# Nanobody design against an Archease domain-containing protein

The target is an Archease domain-containing protein from unclassified Candidatus Omnitrophota.

Target sequence: MKKFELIEHTADIGVRVYAEDLKELFKNSAQALISLLVNEKKEGRKEKAIKLEAESLEELLVNWLNELISLFFAEKFLFCSCDLEIKENKPLKTLEAKIKGIDFDPYSNKINMEIKAATYHNLKIKKKQDKLEVDIIFDI

Starting nanobody binder, numbered sequentially along the chain: EVQLVESGGGLVQAGGSLRLSCVASGIIFDNGLTAWYRQPPGNERDWVATIINDLTAYADSVKGRFTVSRDNAKNTLYLQMNSLEPEDTATYYCWDRRNKIWGQGTLVTVSS

Computed backbone of the complex, before any changes:
């Protein structure tokens, strides 16, 4: 099953992400982001914990991706993989992740492109035939 | 000196194929975002295809017929165009986002 694909050119860049469930949707979205930033898949051994809360799953997804963007550009940490859990409690949705990555300086190494943020532009998690899909537009 | 040079355009009959090349000098494509655009006679420049890393995207009008690829060893971007139609007649340009430069264009004419 395809995890993600590039979508139509604009002044920004976008990906369409596919998954069987929310956990996989968030993981595949992270992998899409990383594919835009760097060339090769890497295995990471440095661990970090991320805990996020939001009022909606869409907000939670944007917060998740923006945390990974911030880790990459501000803390020079390249996300590689994760274990995560999403709880749809009311009033807040929560994400708890144990991520693995490597030290990677985006200012000393060649990267594919710079990304400023994941955006809310037309952001909606859609359910199609028991599968999930989301289009994510990044500000560059 | 930094430049992109397209080649491979020409006259082809409908149903035929062409492969366009765009060679970069003074810069390296690597896995950055590069794209093909085309400008039909008397019309605006339209997006055709994009490649970044190993991800590609295509305009609906060319999907299934055109394939964008890159050979980093040759520092060259390619556009394979199959099943050409008269509506594909245009000047084709390559574009590199990192350096914000265009090539000079190569003319493709598809005849009936």
């Amino acid at each position: 099953m395809k995890k993600f694909e590039l979508i139509e050119h604009t002044a920004d860049i976008g990906v369409r992400v596919y998954a069987e469930d929310l956990k996989e949707l968030f993981k595949n979205s992270a992998q899409a982001l990383i594919s835009l930033l760097v060339n090769e898949k890497k295995e990471g051994r440095k661990e970090k914990a991320i805990k996020l809360e939001a009022e909606s799953l869409e907000e939670l997804l944007v917060n998740w991706l923006n945390e990974l963007i911030s880790l990459f550009f501000a803390e020079k940490f390249l996300f590689c993989s994760c274990d995560l859990e999403i709880k749809e409690n009311k009033p807040l949705k929560t994400l708890e992740a144990k991520i693995k990555g490597i030290d990677f300086d985006p200012y000393s190494n060649k990267i594919n492109m710079e990304i400023k943020a994941a955006t809310y532009h037309n952001l909606k998690i859609k359910k199609k035939q028991d599968k999930l899909e989301v289009d994510i537009i990044f500000d560059i | 000196e930094v430049q992109l040079v397209e080649s491979g355009g020409g006259l082809v009959q409908a149903g035929g194929s062409l492969r366009l090349s765009c060679v970069a000098s003074g810069i390296i494509f690597d896995n950055g975002l590069t794209a093909w655009y085309r400008q039909p006679p008397g019309n605006e420049r339209d997006w055709v295809a994009t490649i970044i890393n190993d991800l590609t995207a295509y305009a609906d009008s060319v999907k299934g017929r055109f394939t964008v690829s890159r050979d980093n060893a040759k520092n060259t971007l390619y556009l394979q165009m199959n099943s050409l139609e008269p509506e594909d007649t245009a000047t084709y340009y390559c574009w590199d986002r990192r350096n914000k430069i265009w090539g000079q264009g190569t003319l493709v004419t598809v005849s009936s």

Every structure and binding outcome here is computed rather than measured.

## Trial 1: G32E and T56P

Do G32E and T56P tighten or loosen the modelled complex?

Prediction: They loosen it greatly. The binder's Gly32 in CDR1 only grazes target Asn112, and its Thr56 in CDR2 grazes target Leu6. With both replaced, no reliable pose emerges. Glutamate adds bulk and proline restricts the backbone, so either could be responsible.

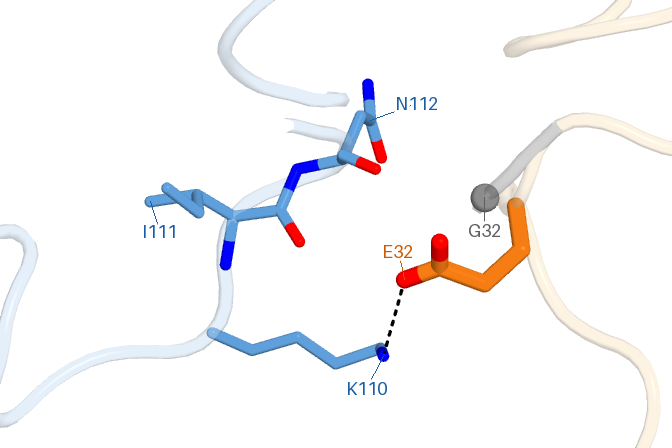
G32E beside target Lys110, Ile111 and Asn112, with the old side chain gray, the new one orange and the target blue. In every panel, a dashed line is a polar contact in that particular model; some don't hold up in repeat predictions, and the text doesn't count them.

## Trial 2: I28A and R98K

How do I28A and R98K change binding?

Prediction: They leave it about as it is. The binder's Ile28 in CDR1 brushes target Lys110, while its Arg98 in CDR3 hydrogen-bonds to the backbone of target Ile111. Neither new residue keeps a steady contact. Arg98 also sits near the like charge of Lys110, so relieved repulsion may offset the lost bond. The starting design stays.

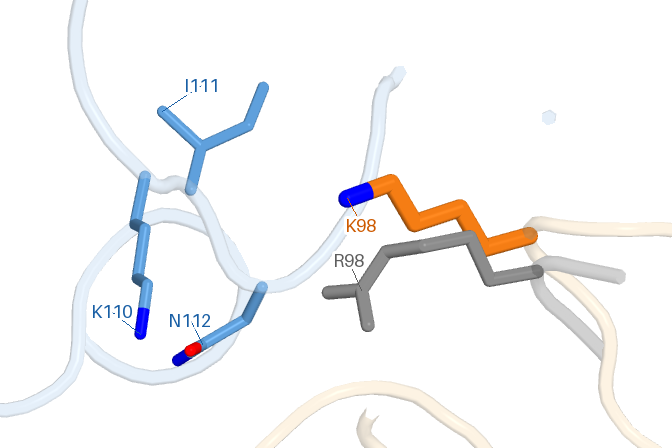
R98K near target Lys110, Ile111 and Asn112.

## Trial 3: N31L and R97L

Will the target be bound less tightly after N31L and R97L?

Prediction: Yes, far less tightly. The binder's Asn31 hydrogen-bonds to target Asn39, and its Arg97 in CDR3 rests against target Ile140. Leucine side chains cannot hydrogen-bond, which may matter, but the new pose is too uncertain to tell.

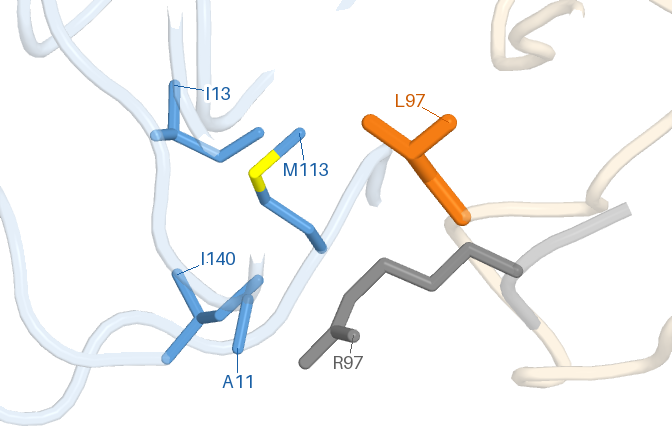
R97L near target Ile13, Met113 and Ile140.

## Trial 4: D30E and L33W

Do D30E and L33W leave binding intact?

Prediction: No, they impair it severely. In CDR1, the binder's Asp30 forms a salt bridge with target Lys110, and its Leu33 lightly touches target Ile13, Asn112 and Met113. The variant has no dependable pose. Tryptophan may be too large here, though it is not tested alone.

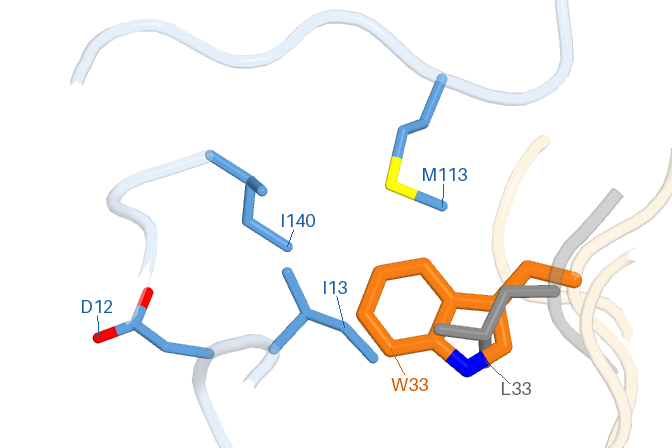
L33W near target Ile13, Met113 and Ile140.

## Trial 5: I28Y and L55F

In the model, do I28Y and L55F tighten or loosen the complex?

Prediction: They loosen it sharply. Aromatic rings replace the binder's Ile28, near target Lys110, and its CDR2 residue Leu55, which lies against target Phe4. Either ring might fit poorly, but without a trustworthy pose the cause remains open.

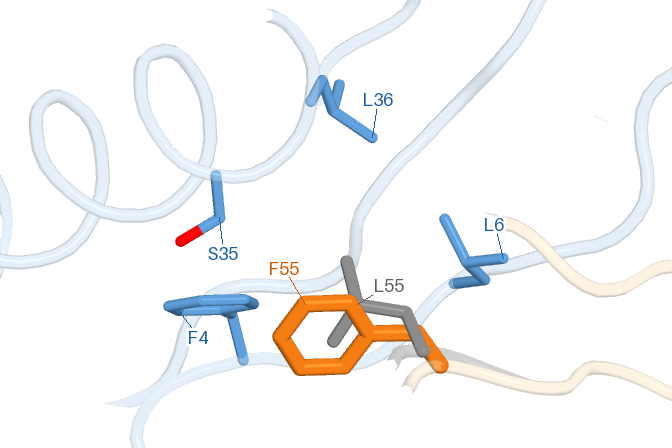
L55F among target Phe4, Leu6, Ser35 and Leu36.

## Trial 6: I52K

What does I52K do to binding?

Prediction: It erodes binding drastically. The binder's Ile52 in CDR2 nestles among target Leu6, Ile13, Leu36, Asn112 and Met113. With lysine, the model finds no convincing pose, probably because burying a charge in this mostly hydrophobic patch is costly.

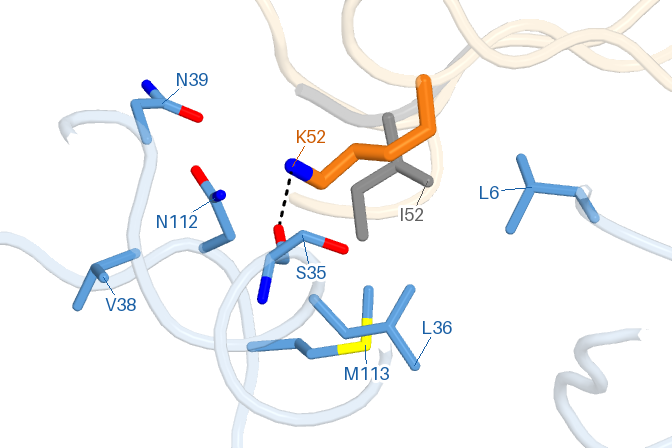
I52K among target Leu6, Leu36, Asn112 and Met113.

## Trial 7: N31Y

Will the target be held less tightly after N31Y?

Prediction: No, more tightly. The binder's Tyr31 gives up the hydrogen bond that Asn31 makes to target Asn39 but still lies against that residue. Its broad ring may cover the surface well enough to outweigh the loss. This becomes the best design so far.

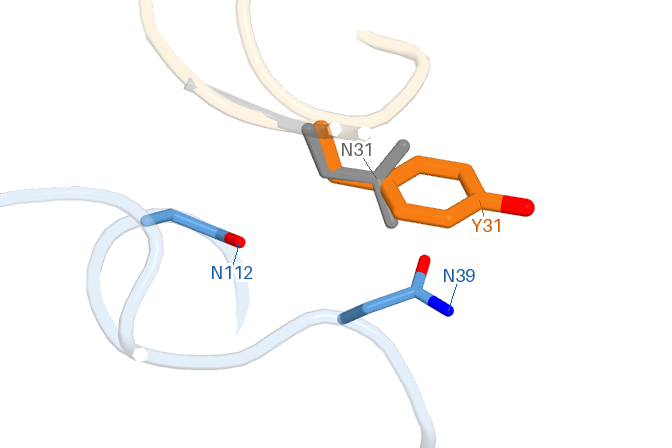
N31Y beside target Asn39 and Asn112.

## Trial 8: Y31H and A57V

Does binding stay intact with Y31H and A57V?

Prediction: No, it suffers badly. The binder's His31 still meets target Asn39. In CDR2, Val57 keeps alanine's contacts with target Leu6 and Ile7 and also reaches Glu8. However, the binder's Thr50 leaves Leu6, and its Asp60 comes near the like charge of Glu8. These shifts or the smaller ring could explain the loss.

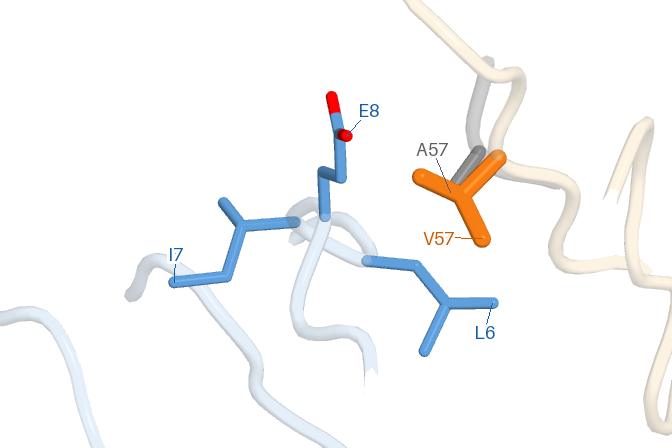
A57V beside target Leu6, Ile7 and Glu8.

## Trial 9: Y31L

Does Y31L tighten or loosen the computed complex?

Prediction: It loosens it greatly. The binder's residue 31 leaves target Asn39 for Lys110, and its Arg97 gains a salt bridge with target Glu8. The binder seems to settle differently, suggesting that hydrophobicity alone cannot stand in for tyrosine's flat, polar-tipped ring.

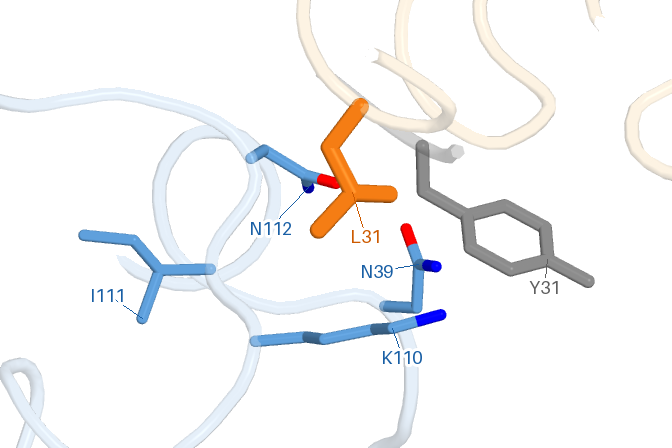
Y31L near target Asn39, Lys110 and Asn112, with the old binder laid onto the new pose.

## Trial 10: L55Y

How does L55Y affect binding?

Prediction: It erodes binding heavily. The binder's Tyr55 keeps leucine's contacts with target Phe4 and Leu6 and adds Ser35. Yet the binder's Thr50 loses Leu6, and its Asn53 loses a hydrogen bond to the backbone of target Val38. The ring probably displaces CDR2, which would also fit the result with phenylalanine in trial 5.

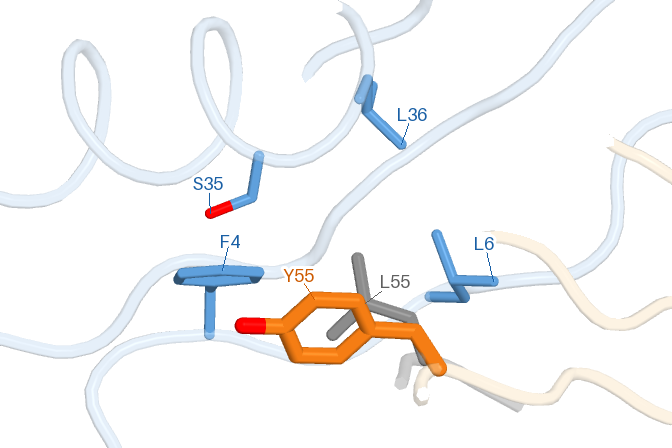
L55Y among target Phe4, Leu6, Ser35 and Leu36.

## Trial 11: I28E

Will the target be bound less tightly after I28E?

Prediction: No, more tightly. Where the binder's Ile28 only skims target Lys110, Glu28 forms a salt bridge with it. Pairing opposite charges is the likely gain. I28E joins N31Y in the best design so far.

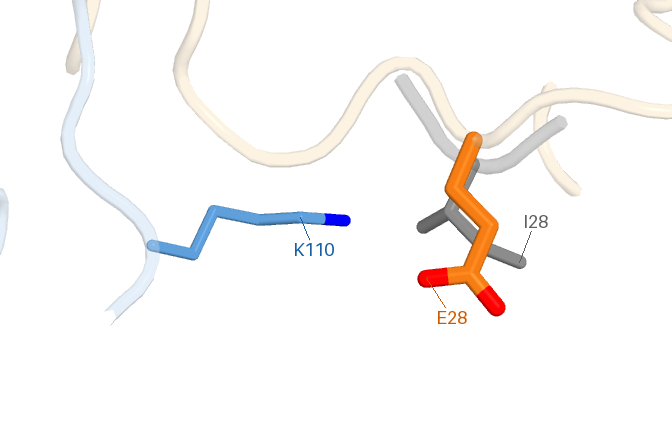
I28E beside target Lys110.

## Trial 12: D30E

Does D30E leave binding intact?

Prediction: Yes, essentially untouched. The binder's residue 30 trades its salt bridge with target Lys110 for a backbone hydrogen bond to target Asn39. The binder's Tyr31 now meets Lys110, its Gly32 backbone bonds to target Asn112, and its Arg98 no longer sits near Lys110's charge. Gains and losses appear to cancel, and the replacement is not kept.

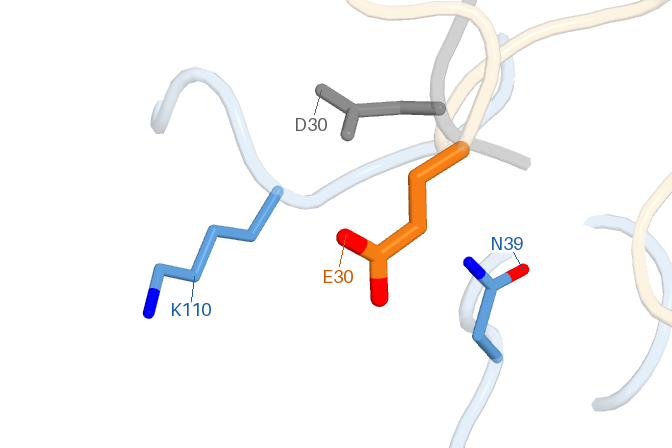
D30E near target Asn39 and Lys110.

## Trial 13: E28D and Y31S

Do E28D and Y31S tighten or loosen the modelled complex?

Prediction: They loosen it. The binder's shorter Asp28 loses the salt bridge to target Lys110. Its Ser31 still touches target Asn39 and adds a hydrogen bond to Asn112, but lacks the ring. Reduced reach at either position may be the cause.

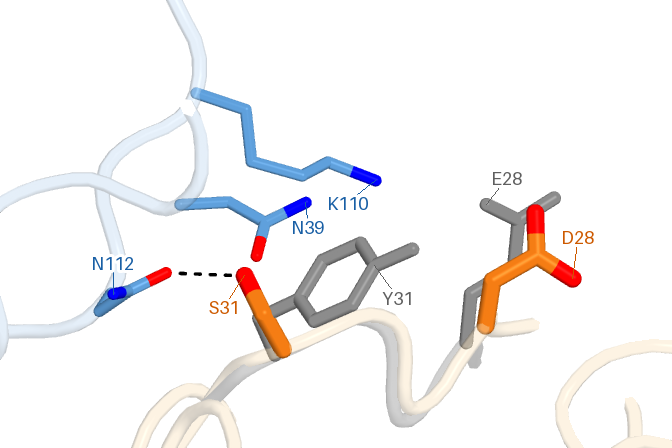
Y31S and E28D near target Asn39, Lys110 and Asn112.

## Trial 14: R97H

How does R97H change binding?

Prediction: It leaves binding much as it is. The binder's His97 rests on target Ile140 just as arginine does, suggesting that this contact needs no full positive charge. Arg97 stays.

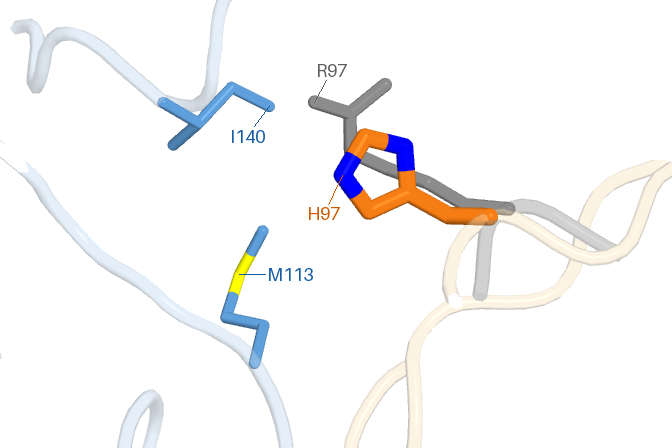
R97H beside target Met113 and Ile140.

## Trial 15: D30E and T34H

Will the target be held less tightly after D30E and T34H?

Prediction: No, more tightly. The binder's Glu30 again swaps the bridge to target Lys110 for a backbone bond to Asn39, with the same changes at Tyr31, Gly32 and Arg98 as in trial 12. Arg98 also gains a hydrogen bond to the backbone of target Asn112.

Since D30E alone makes little difference, T34H appears to matter, by itself or together with Glu30. Neither threonine nor histidine at this CDR1 position steadily touches the target, so the effect is probably indirect. Both replacements enter the best design so far.

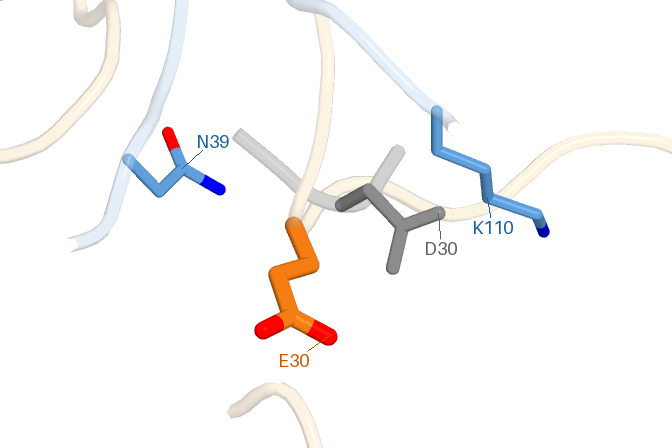
D30E beside target Asn39 and Lys110.

## Trial 16: Y31N and A57V

Do Y31N and A57V leave binding intact?

Prediction: No, they impair it. The binder's Asn31 regains its hydrogen bond to target Asn39 and still touches Lys110. Its Val57 adds target Ile7 to the Leu6 contact, while its Thr50 again loses Leu6. Removing the ring, crowding by valine, or both may account for the decline.

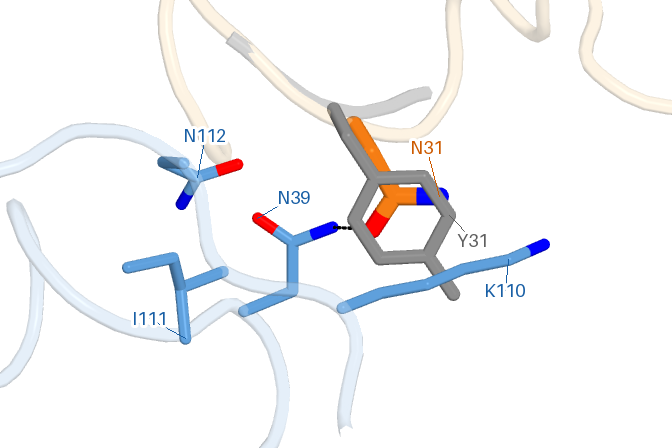
Y31N near target Asn39, Lys110 and Asn112.

## Trial 17: G32L and T56D

In the model, do G32L and T56D tighten or loosen the complex?

Prediction: They loosen it greatly. The binder's Leu32 loses glycine's backbone bond to target Asn112, and its Arg98 also lets go of that residue. Asp56, like threonine, only grazes target Leu6. New contacts, from the binder's Tyr31 to target Ile111 and from its Arg97 to target Glu8, suggest a shifted pose. CDR1 may need glycine's small size, but neither replacement is tested alone.

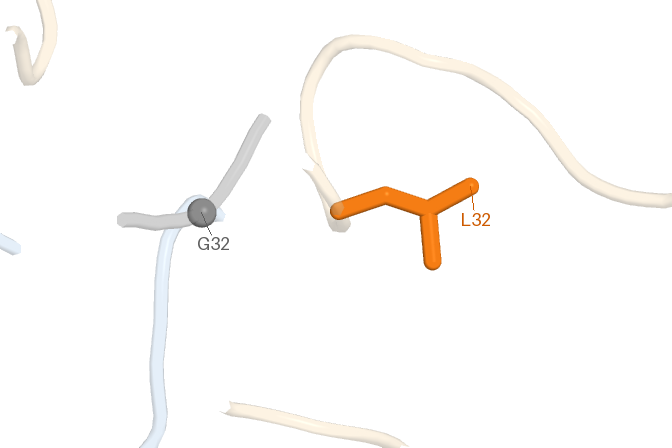
G32L, with the old binder laid onto the new pose and no target residue close enough to draw.

## The final design

The best design overall comes from trial 15 and carries I28E, D30E, N31Y and T34H. It is predicted to bind far better than the starting design, with a confidently modelled interface.

Final sequence: EVQLVESGGGLVQAGGSLRLSCVASGIEFEYGLHAWYRQPPGNERDWVATIINDLTAYADSVKGRFTVSRDNAKNTLYLQMNSLEPEDTATYYCWDRRNKIWGQGTLVTVSS

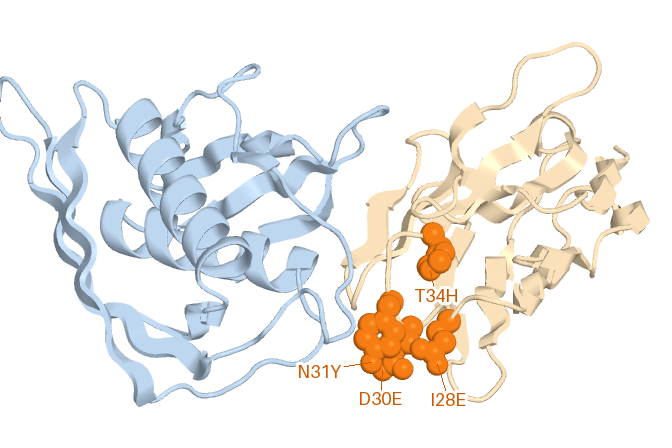
The final complex, with the target pale blue, the binder pale orange and the side chains that differ from the start as orange spheres.

## What this target wants from a binder

The predictions favor compact, nonpolar side chains against the target's hydrophobic patch. The binder's Ile52 sits centrally among target Leu6, Ile13, Leu36 and Met113, supported by binder Leu33, Thr50, Leu55 and Ala57. The binder's Asn53 bonds to the backbone of target Ser35 and Val38, and its framework Trp47 rests on target Glu8.

Along the target's polar loops, the models favor glutamate at binder position 28, long enough to reach target Lys110, and tyrosine at 31, lying against Asn39 and Lys110. The binder's Glu30 and Gly32 supply backbone bonds, and Glu30 does best paired with His34. CDR3 seems more tolerant: arginine or histidine at 97 serves against target Ile140, and Arg98's bonds to the target backbone may be dispensable.

The predictions argue against lysine at binder position 52, tyrosine at 55 and leucine at 31. Larger residues at 32, 33 and 57, and proline or aspartate at 56, are also suspect, though they appear only in paired replacements. An added contact is no guarantee of better predicted binding, especially when it displaces neighboring ones.